A nanobody against bacterial orotidine 5'-phosphate decarboxylase

The nanobody in this study covered a largely helical surface of a bacterial orotidine 5'-phosphate decarboxylase, an enzyme of pyrimidine biosynthesis. Most of that surface came from the C-terminal end of the chain, where charged and polar side chains lay among hydrophobic ones, and its edge reached the helix at the N-terminus. Every structure described here, and every gain, loss or tie, came from computation and not from measurement.

The target sequence was: MHKVTQKLLQIMQQKKTNLAVSADLRTAQQILHLAKTVADDICVLKLHVDIIEDFSTDFINELKALSKEKQFLLFEDRKFADIGNTVKLQFSKGIYKIADWADIINAHAIAGEGCIKGLQQGISKEVGLLLIAEMSTKDHLFTKEYIAKVVELAVKNQDFVMGFIAQSEVTDGNFLNLTPGVKLHSDNDNLSQKYVSIAQAIDNGTDVIIVGRGIYQAEDIKATAATYREAAWEKYLTSERYNKYFT

The starting nanobody was: QVQLQESGGGLVQPGGSLRLSCSASGSLSDFEVVGWYRQALGKQRELVANISRLGYTYYIDSVKGRFTISRDNAKNMVYLQMNSLKPEDTAVYFCNAREGGLLRLGGVQHYWGQGTQVTVSS

Computed backbone of the complex, before any changes:
């Protein structure tokens, strides 16, 4: 079991949360405000640093301090998808220096194992890799054959790959499943945007739900995050995946 | 030590209904999850349904829409309403209660009942 997985499971159990929030906001102040508001309810905060108009060392150091104080992990959703030397530089260098602060990163495996090995060479602290096995979009190009190859790469690289971005359980190994595209209720006959309810996501094998606009655009962000956390955690307690890790 | 006692098992024809009950000797609200497992002859025990303290439920696919789990914390009771019973549902049914646990505290404490036989045959 990857060391970052162990830390995440400890956070989840301690805080009784399997909620991740996507901070898809354009300024450091907005992201810090959101993070402070939801800090007690999350196990992971997910970022897209290349959206942030005013990224700075002071910003990321303040966010790291908050994450340590409030016990949540930082996930950079860069979706690395290039040849090994390029992803090594994208991860460890440039203005963002993602390798210095991210606890979790993700990649598309389309470029092959060289992408995974390149990212691994850029590590300067403990970092876990999620491979993207499924996406929440309607028109994605994933096939069963591609997903099977992603799982093979994960197993071969389990010293670094901690789990998947997925909509369902893609293997019965010791890999976490983090699921975007989740909303509080499935409220109609038509899921035109590929949203699933919390209950559906957990029943399909999700360990951590990822919620964006459903929380950060809510009228009461704090109360809404607490509602998502309670629903997701209570449902997770009934799951076989909870039994796998916690009993 | 909490004790769980099942009742309500028996012989029923296909398509029939049974309601299993489980009484707890202590406070049921102390348990994060209570549920029902079953074991058919020659097979491993399998989960049938779980219900959390706040009422969130899980059912295996083969019983969805036919079985309903509920808990009454005030009466320290767990119920399994089984409708549209099939011969494949024939098994010993066990009540289970689970305390919340921390990995460093020696794991999670499970409590099991003695089991009650459900037989579905013509």
């Amino acid at each position: 079991m990857h060391k970052v997985t162990q830390k995440l499971l400890q956070i989840m159990q301690q805080k009784k949360t399997n909620l991740a929030v996507s901070a898809d906001l354009r300024t450091a102040q907005q992201i810090l405000h959101l993070a402070k508001t939801v800090a007690d309810d999350i196990c992971v905060l997910k970022l897209h640093v290349d959206i942030i108009e005013d990224f700075s060392t002071d910003f990321i150091n303040e966010l790291k301090a908050l994450s340590k104080e409030k016990q949540f992990l930082l996930f950079e959703d860069r979706k690395f998808a290039d040849i090994g030397n390029t992803v090594k530089l994208q991860f460890s260098k440039g203005i963002y220096k993602i390798a210095d602060w991210a606890d979790i990163i993700n990649a598309h495996a389309i470029a092959g194992e060289g992408c995974i090995k390149g990212l691994q060479q850029g590590i300067s602290k403990e970092v876990g890799l999620l491979l993207i096995a499924e996406m929440s979009t309607k028109d994605h190009l994933f096939t069963k054959e591609y997903i099977a190859k992603v799982v093979e790469l994960a197993v071969k690289n389990q010293d670094f790959v901690m789990g998947f971005i997925a909509q369902s359980e893609v293997t019965d190994g010791n890999f976490l499943n983090l699921t975007p595209g989740v909303k509080l209720h499935s409220d109609n006959d038509n899921l035109s945007q590929k949203y699933v309810s919390i209950a559906q996501a957990i029943d399909n094998g999700t360990d951590v739900i990822i919620v964006g606009r459903g929380i950060y655009q809510a009228e009461d962000i704090k109360a809404t995050a607490a509602t998502y956390r309670e629903a997701a955690w209570e449902k997770y307690l009934t799951s076989e995946r909870y039994n796998k890790y916690f009993t | 030590q909490v004790q769980l006692q099942e009742s309500g098992g028996g012989l029923v024809q296909p398509g029939g209904s049974l309601r299993l009950s489980c009484s707890a000797s202590g406070s049921l609200s102390d348990f994060e999850v209570v549920g029902w497992y079953r074991q058919a002859l020659g097979k491993q025990r399998e989960l049938v349904a779980n219900i959390s303290r706040l009422g969130y439920t899980y059912y295996i696919d083969s019983v969805k829409g036919r079985f309903t789990i509920s808990r009454d914390n005030a009466k320290n009771m767990v119920y399994l309403q089984m409708n549209s019973l099939k011969p494949e549902d024939t098994a010993v049914y066990f009540c289970n209660a689970r305390e919340g646990g921390l990995l460093r505290l020696g794991g999670v404490q499970h409590y099991w009942g003695q089991g009650t036989q459900v037989t579905v045959s013509s």

Residues are numbered sequentially along each chain, not by an antibody convention. In the starting model, the binder's CDR2 lay along the target from Glu230 to Glu240, while CDR1 met target Leu237. CDR3 reached the target's tail and its N-terminal Gln13. Each step made one change to the working design, meaning the best so far, and was judged against it.

Step 1, E32D, was predicted to be neutral. Binder Glu32 in CDR1 rested against target Leu237, and aspartate did the same. The change kept the negative charge and removed one methylene group, so this contact apparently did not need the longer reach. The working design kept Glu32.

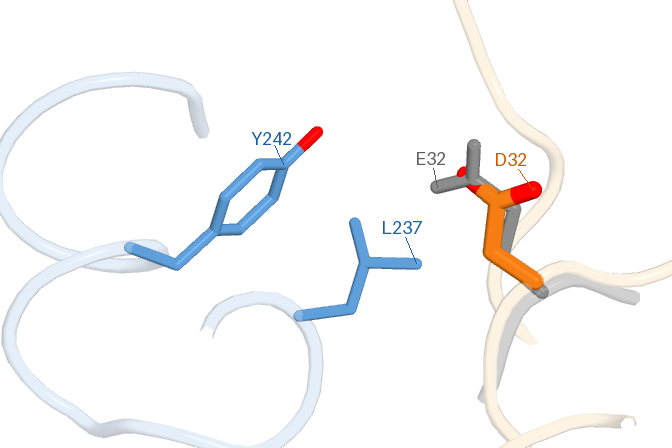
E32D beside target Leu237 and Tyr242, with the old side chain in gray, the new one in orange and the target's residues in blue. Each close-up shows one of several predicted models, with close polar atoms joined by dashes; the text counts only contacts that most of the models share.

Step 2, R98A, was predicted to diminish binding. Binder Arg98 in CDR3 had donated hydrogen bonds to the backbone of target Leu237 and to Asn243, while lying against Tyr242. Arginine suits such a site because its long stem can follow an aromatic ring while its tip reaches polar groups. Alanine can do neither, which probably explains why the variant could not be placed reliably on the target. Arg98 stayed.

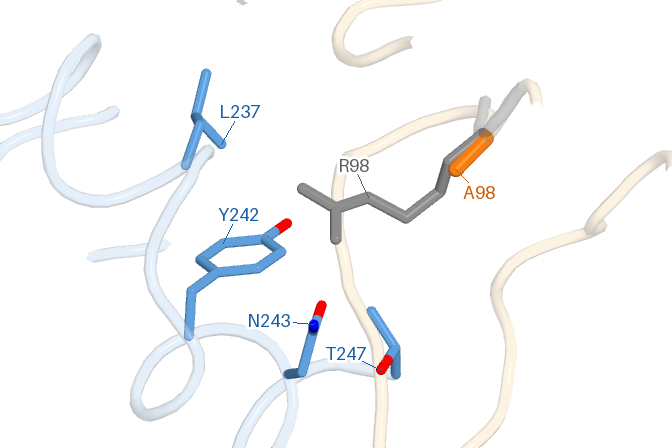
R98A laid onto the earlier design's pose, with target Leu237, Tyr242, Asn243 and Thr247.

In step 3, L54G underperformed in silico. Binder Leu54 in CDR2 had lain across target Glu230 and Glu234, and its backbone had formed a hydrogen bond with Glu234. Although glutamates are charged, their methylene groups offer a leucine some nonpolar surface. The glycine variant had no dependable docked model, plausibly because it gave up that packing and loosened the backbone that made the bond. The change was dropped.

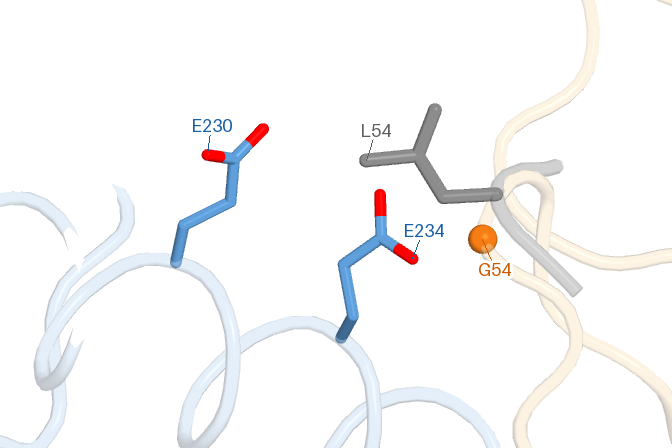
L54G next to target Glu230 and Glu234.

With S52H, step 4 came out far behind in the prediction. The hydroxyl of binder Ser52, also in CDR2, had been hydrogen-bonded to target Glu234, and with histidine the arrangement of the complex became uncertain. Histidine can donate a hydrogen bond too, but its ring needs much more room, so crowding was a likely cause. Serine was retained.

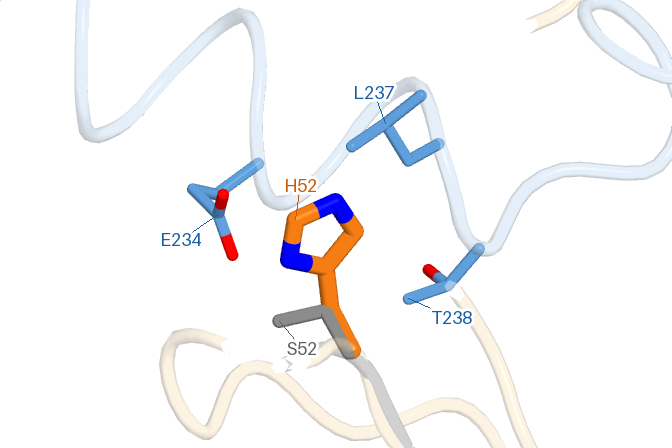
S52H laid onto the earlier design's pose, with target Glu234, Leu237 and Thr238.

Step 5, R98F, was predicted to be strongly deleterious. Phenylalanine might in principle have replaced the binder arginine's packing against target Tyr242, but it could not supply the hydrogen bonds to Leu237 and Asn243, and no trustworthy complex emerged. Taken with the alanine result, this suggested that the site needed polar reach and that bulk was no substitute. The arginine again remained.

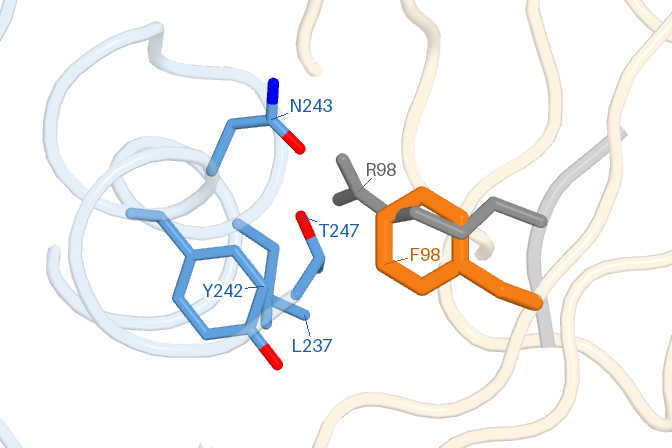
R98F among target Leu237, Tyr242, Asn243 and Thr247.

Step 6, L103Y, left predicted binding essentially unchanged. Binder Leu103 in CDR3 had only grazed target Gln13. The tyrosine variant formed a hydrogen bond to Gln13 through its backbone and set its side chain against Gln14. These added contacts brought no advantage, perhaps because polar groups at the rim of an interface are served about as well by water. Leu103 was kept.

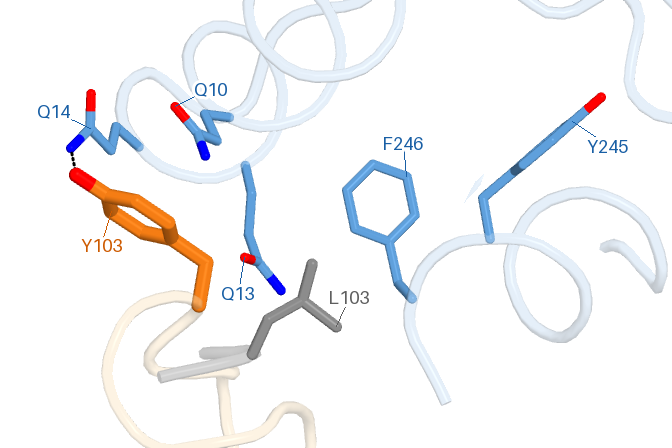
L103Y near target Gln10, Gln13, Gln14, Tyr245 and Phe246.

In step 7, V108W was predicted to diminish binding sharply. Binder Val108 in CDR3 had sat against Thr247, the target's C-terminal residue, whereas the tryptophan variant found no convincing position on the target. The large, rigid indole probably did not fit where the loop passed the target's tail, and the change was discarded.

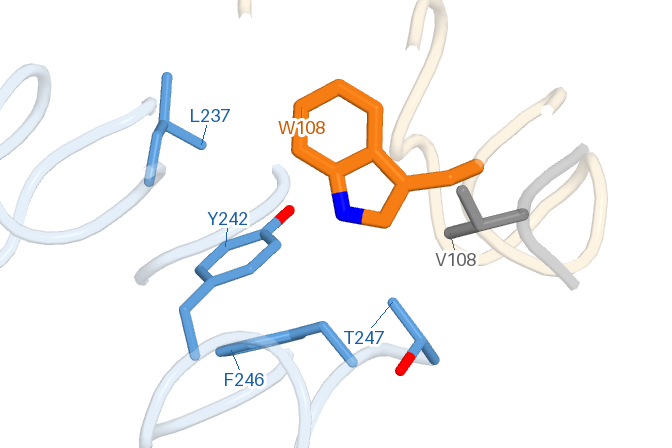
V108W with target Leu237, Tyr242, Phe246 and Thr247.

L103F, in step 8, performed about as well in silico as the working design. Like the binder's original leucine, phenylalanine made only glancing contact with target Gln13. Elsewhere, binder framework residue Leu47 came to rest against target Glu240, without evident benefit. Position 103 thus seemed indifferent to the three large side chains tried, and the leucine stayed.

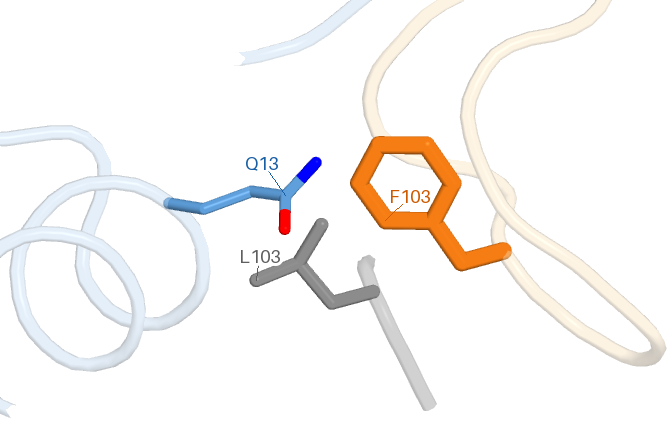
L103F beside target Gln13, with the old binder laid onto the new pose.

Step 9, Y58R, was predicted to boost binding. Binder Tyr58 in CDR2 had leaned on target Thr238 and formed a hydrogen bond with Glu240. Arginine kept the Thr238 contact but lost the hydrogen bond, so the direct contacts did not explain the gain. One reasonable inference was electrostatic, since the change put a positive charge near the target's acidic Asp203 and Glu240. Arg58 entered the working design.

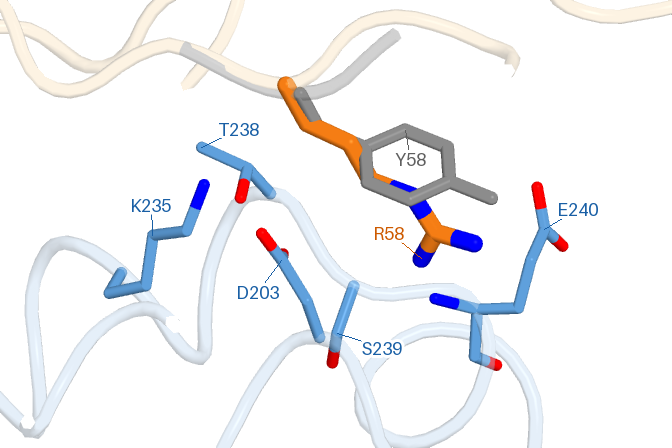
Y58R with target Asp203, Lys235, Thr238, Ser239 and Glu240.

In step 10, R58E underperformed in silico by a wide margin. Where the binder's arginine had lain against target Thr238, glutamate left the docking unresolved. A carboxylate here would probably be repelled by target Asp203 and Glu240. The order of the three residues supported that reading, with positive arginine ahead of neutral tyrosine and negative glutamate well behind. Arg58 was retained.

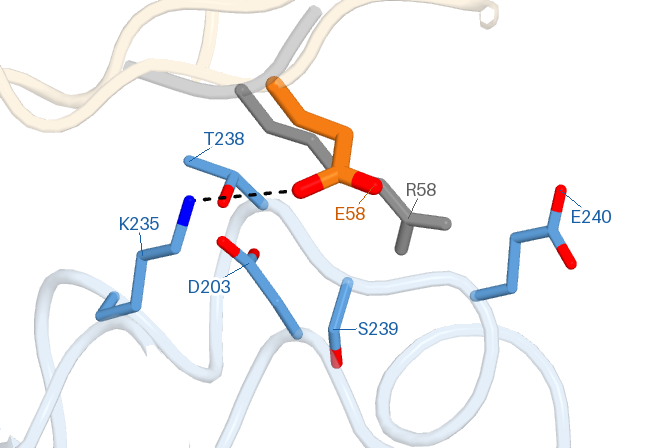
R58E with target Asp203, Lys235, Thr238, Ser239 and Glu240.

Y56G, the change in step 11, came out far behind in the prediction. The ring of binder Tyr56 in CDR2 had covered target Ala231, Glu234 and Lys235, neighbors on one face of a helix. A small alanine flanked by long side chains makes a shallow bed for a flat ring. Glycine would have left that bed empty and made the loop more flexible, either of which could account for the lack of a reliable complex. Tyr56 stayed.

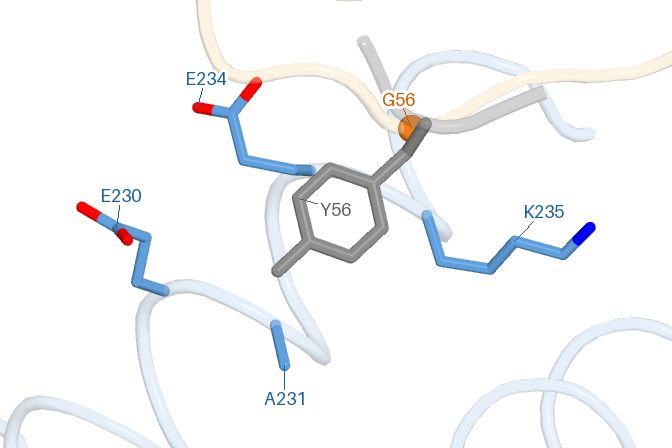
Y56G over target Glu230, Ala231, Glu234 and Lys235.

Step 12, S52R, was predicted to be severely deleterious. On charge alone, arginine might have turned the binder serine's hydrogen bond with target Glu234 into a salt bridge, yet the variant could not be docked with any certainty. Histidine and arginine are both hydrogen-bond donors and both much larger than serine, which pointed to space as the limit. The working design kept Ser52.

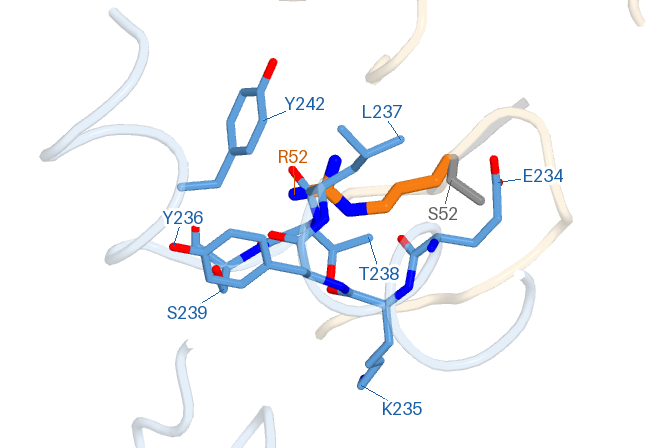
S52R laid onto the earlier design's pose, with target Glu234 through Ser239 and Tyr242.

In step 13, V108S outperformed the working design in silico. The binder's valine had touched target Thr247, while serine made no persistent contact with the target in this model, so the contacts left the improvement unexplained. Together with the tryptophan result, it suggested that a smaller, more polar residue let CDR3 settle more easily beside the target's tail. Ser108 was carried forward alongside Arg58.

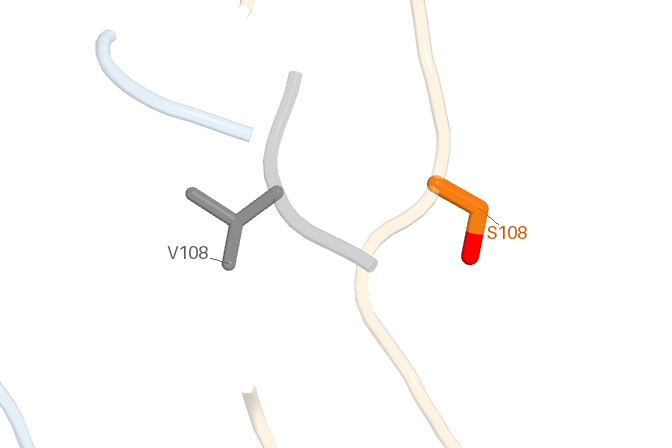
V108S with the old binder laid onto the new pose and no target residue near enough to be drawn.

Step 14, L102P, was predicted to be beneficial. Leucine and proline at this CDR3 position both merely brushed target Gln13, and the differences appeared elsewhere. Binder Leu103 now nestled against target Leu9 and Gln10, and binder Glu32 gained contact with target Tyr242. Proline restricts the backbone, so it may have held the loop in a shape that presented the neighboring leucine to the N-terminal helix. Pro102 joined the working design.

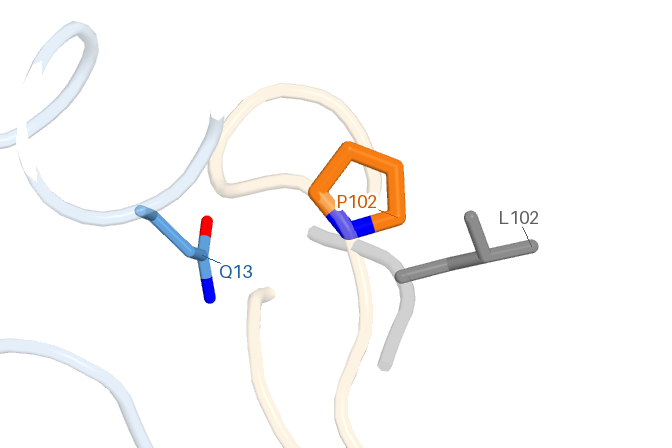
L102P beside target Gln13.

G107L, in step 15, was predicted to diminish binding. Binder Gly107 in CDR3 had lightly touched target Gln13 and Phe246, and leucine kept only the faint contact with Phe246. Binder Arg58 gained a salt bridge to target Glu240, but binder Gly101 lost its backbone hydrogen bond to Gln13, Leu103 left Leu9, and Glu32 left Tyr242. These scattered losses suggested that a side chain here reshaped the loop, at a cost the salt bridge did not repay. Gly107 was kept.

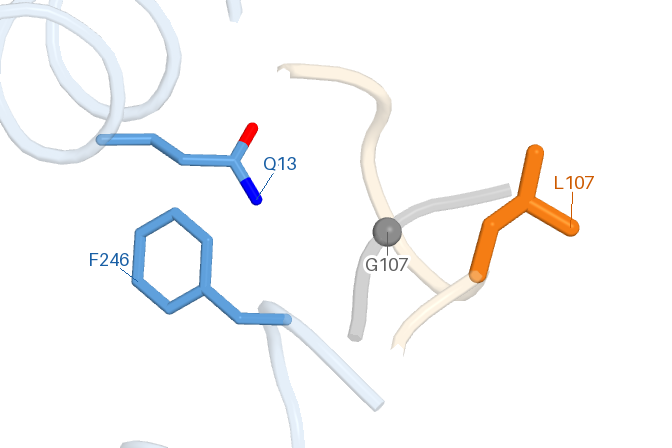
G107L near target Gln13 and Phe246.

Step 16, G106I, came out behind in the prediction. Binder Gly106 had skimmed target Phe246 and Thr247, whereas isoleucine made slight contact with Gln13 instead. Binder Leu103 meanwhile lost its packing against target Leu9, Gln10 and Phe246. Glycine permits backbone angles that a branched residue resists, so isoleucine probably disturbed the turn that positioned Leu103. The change was not adopted.

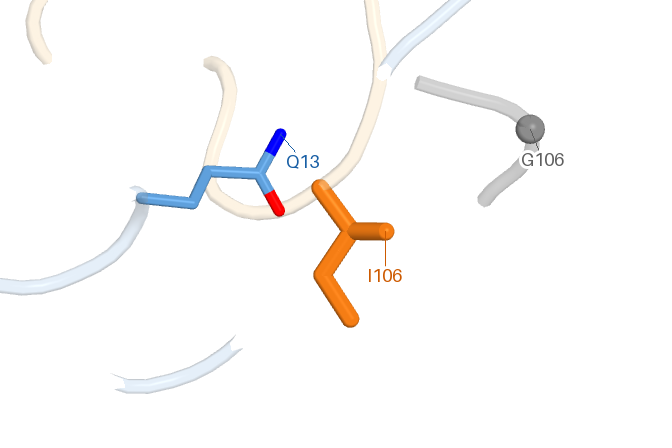
G106I near target Gln13, with the old binder laid onto the new pose.

The best design overall carried Y58R/L102P/V108S, and its sequence was: QVQLQESGGGLVQPGGSLRLSCSASGSLSDFEVVGWYRQALGKQRELVANISRLGYTRYIDSVKGRFTISRDNAKNMVYLQMNSLKPEDTAVYFCNAREGGPLRLGGSQHYWGQGTQVTVSS

It came out far ahead of the starting nanobody in the prediction, although its modelled interface was only moderately certain. In this model, binder Arg58 formed a salt bridge with target Asp203, and binder Ser108 was hydrogen-bonded to target Tyr242 and, backbone to backbone, to Phe246. These contacts had not appeared when the two changes were first made, so they offered only tentative explanations for those gains.

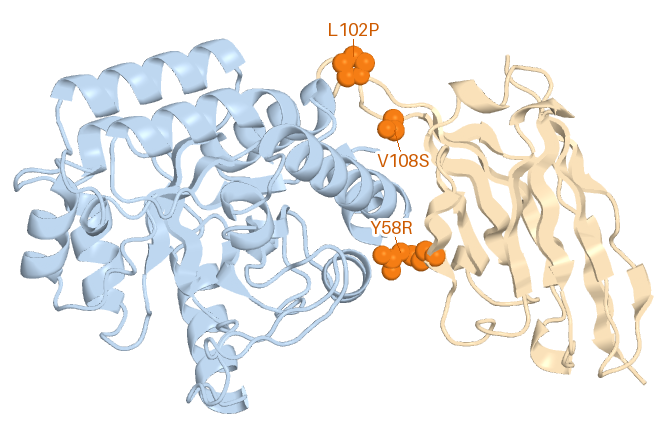
The whole final complex, with the target in pale blue, the binder in pale orange and the side chains that differ from the start as orange spheres.

On this target, the predictions favored a CDR2 fitted closely to the C-terminal helical surface. That meant a small hydrogen-bonding serine at binder position 52 facing Glu234, leucine at 54 and tyrosine at 56 covering the helix from Glu230 to Lys235, and a positive side chain at 58 near Asp203 and Glu240. In CDR3 they favored arginine at 98 to link target Leu237, Tyr242 and Asn243, and a small polar residue at 108. Proline at 102 and glycines at 106 and 107 were preferred, apparently to shape the loop that brought Leu103 to the N-terminal helix. Position 32 tolerated either acidic residue, and 103 tolerated aromatic rings when tested before the proline was present. The predictions argued against added bulk at 52, 106, 107 or 108, a negative charge at 58, glycine at 54 or 56, and a nonpolar replacement for Arg98.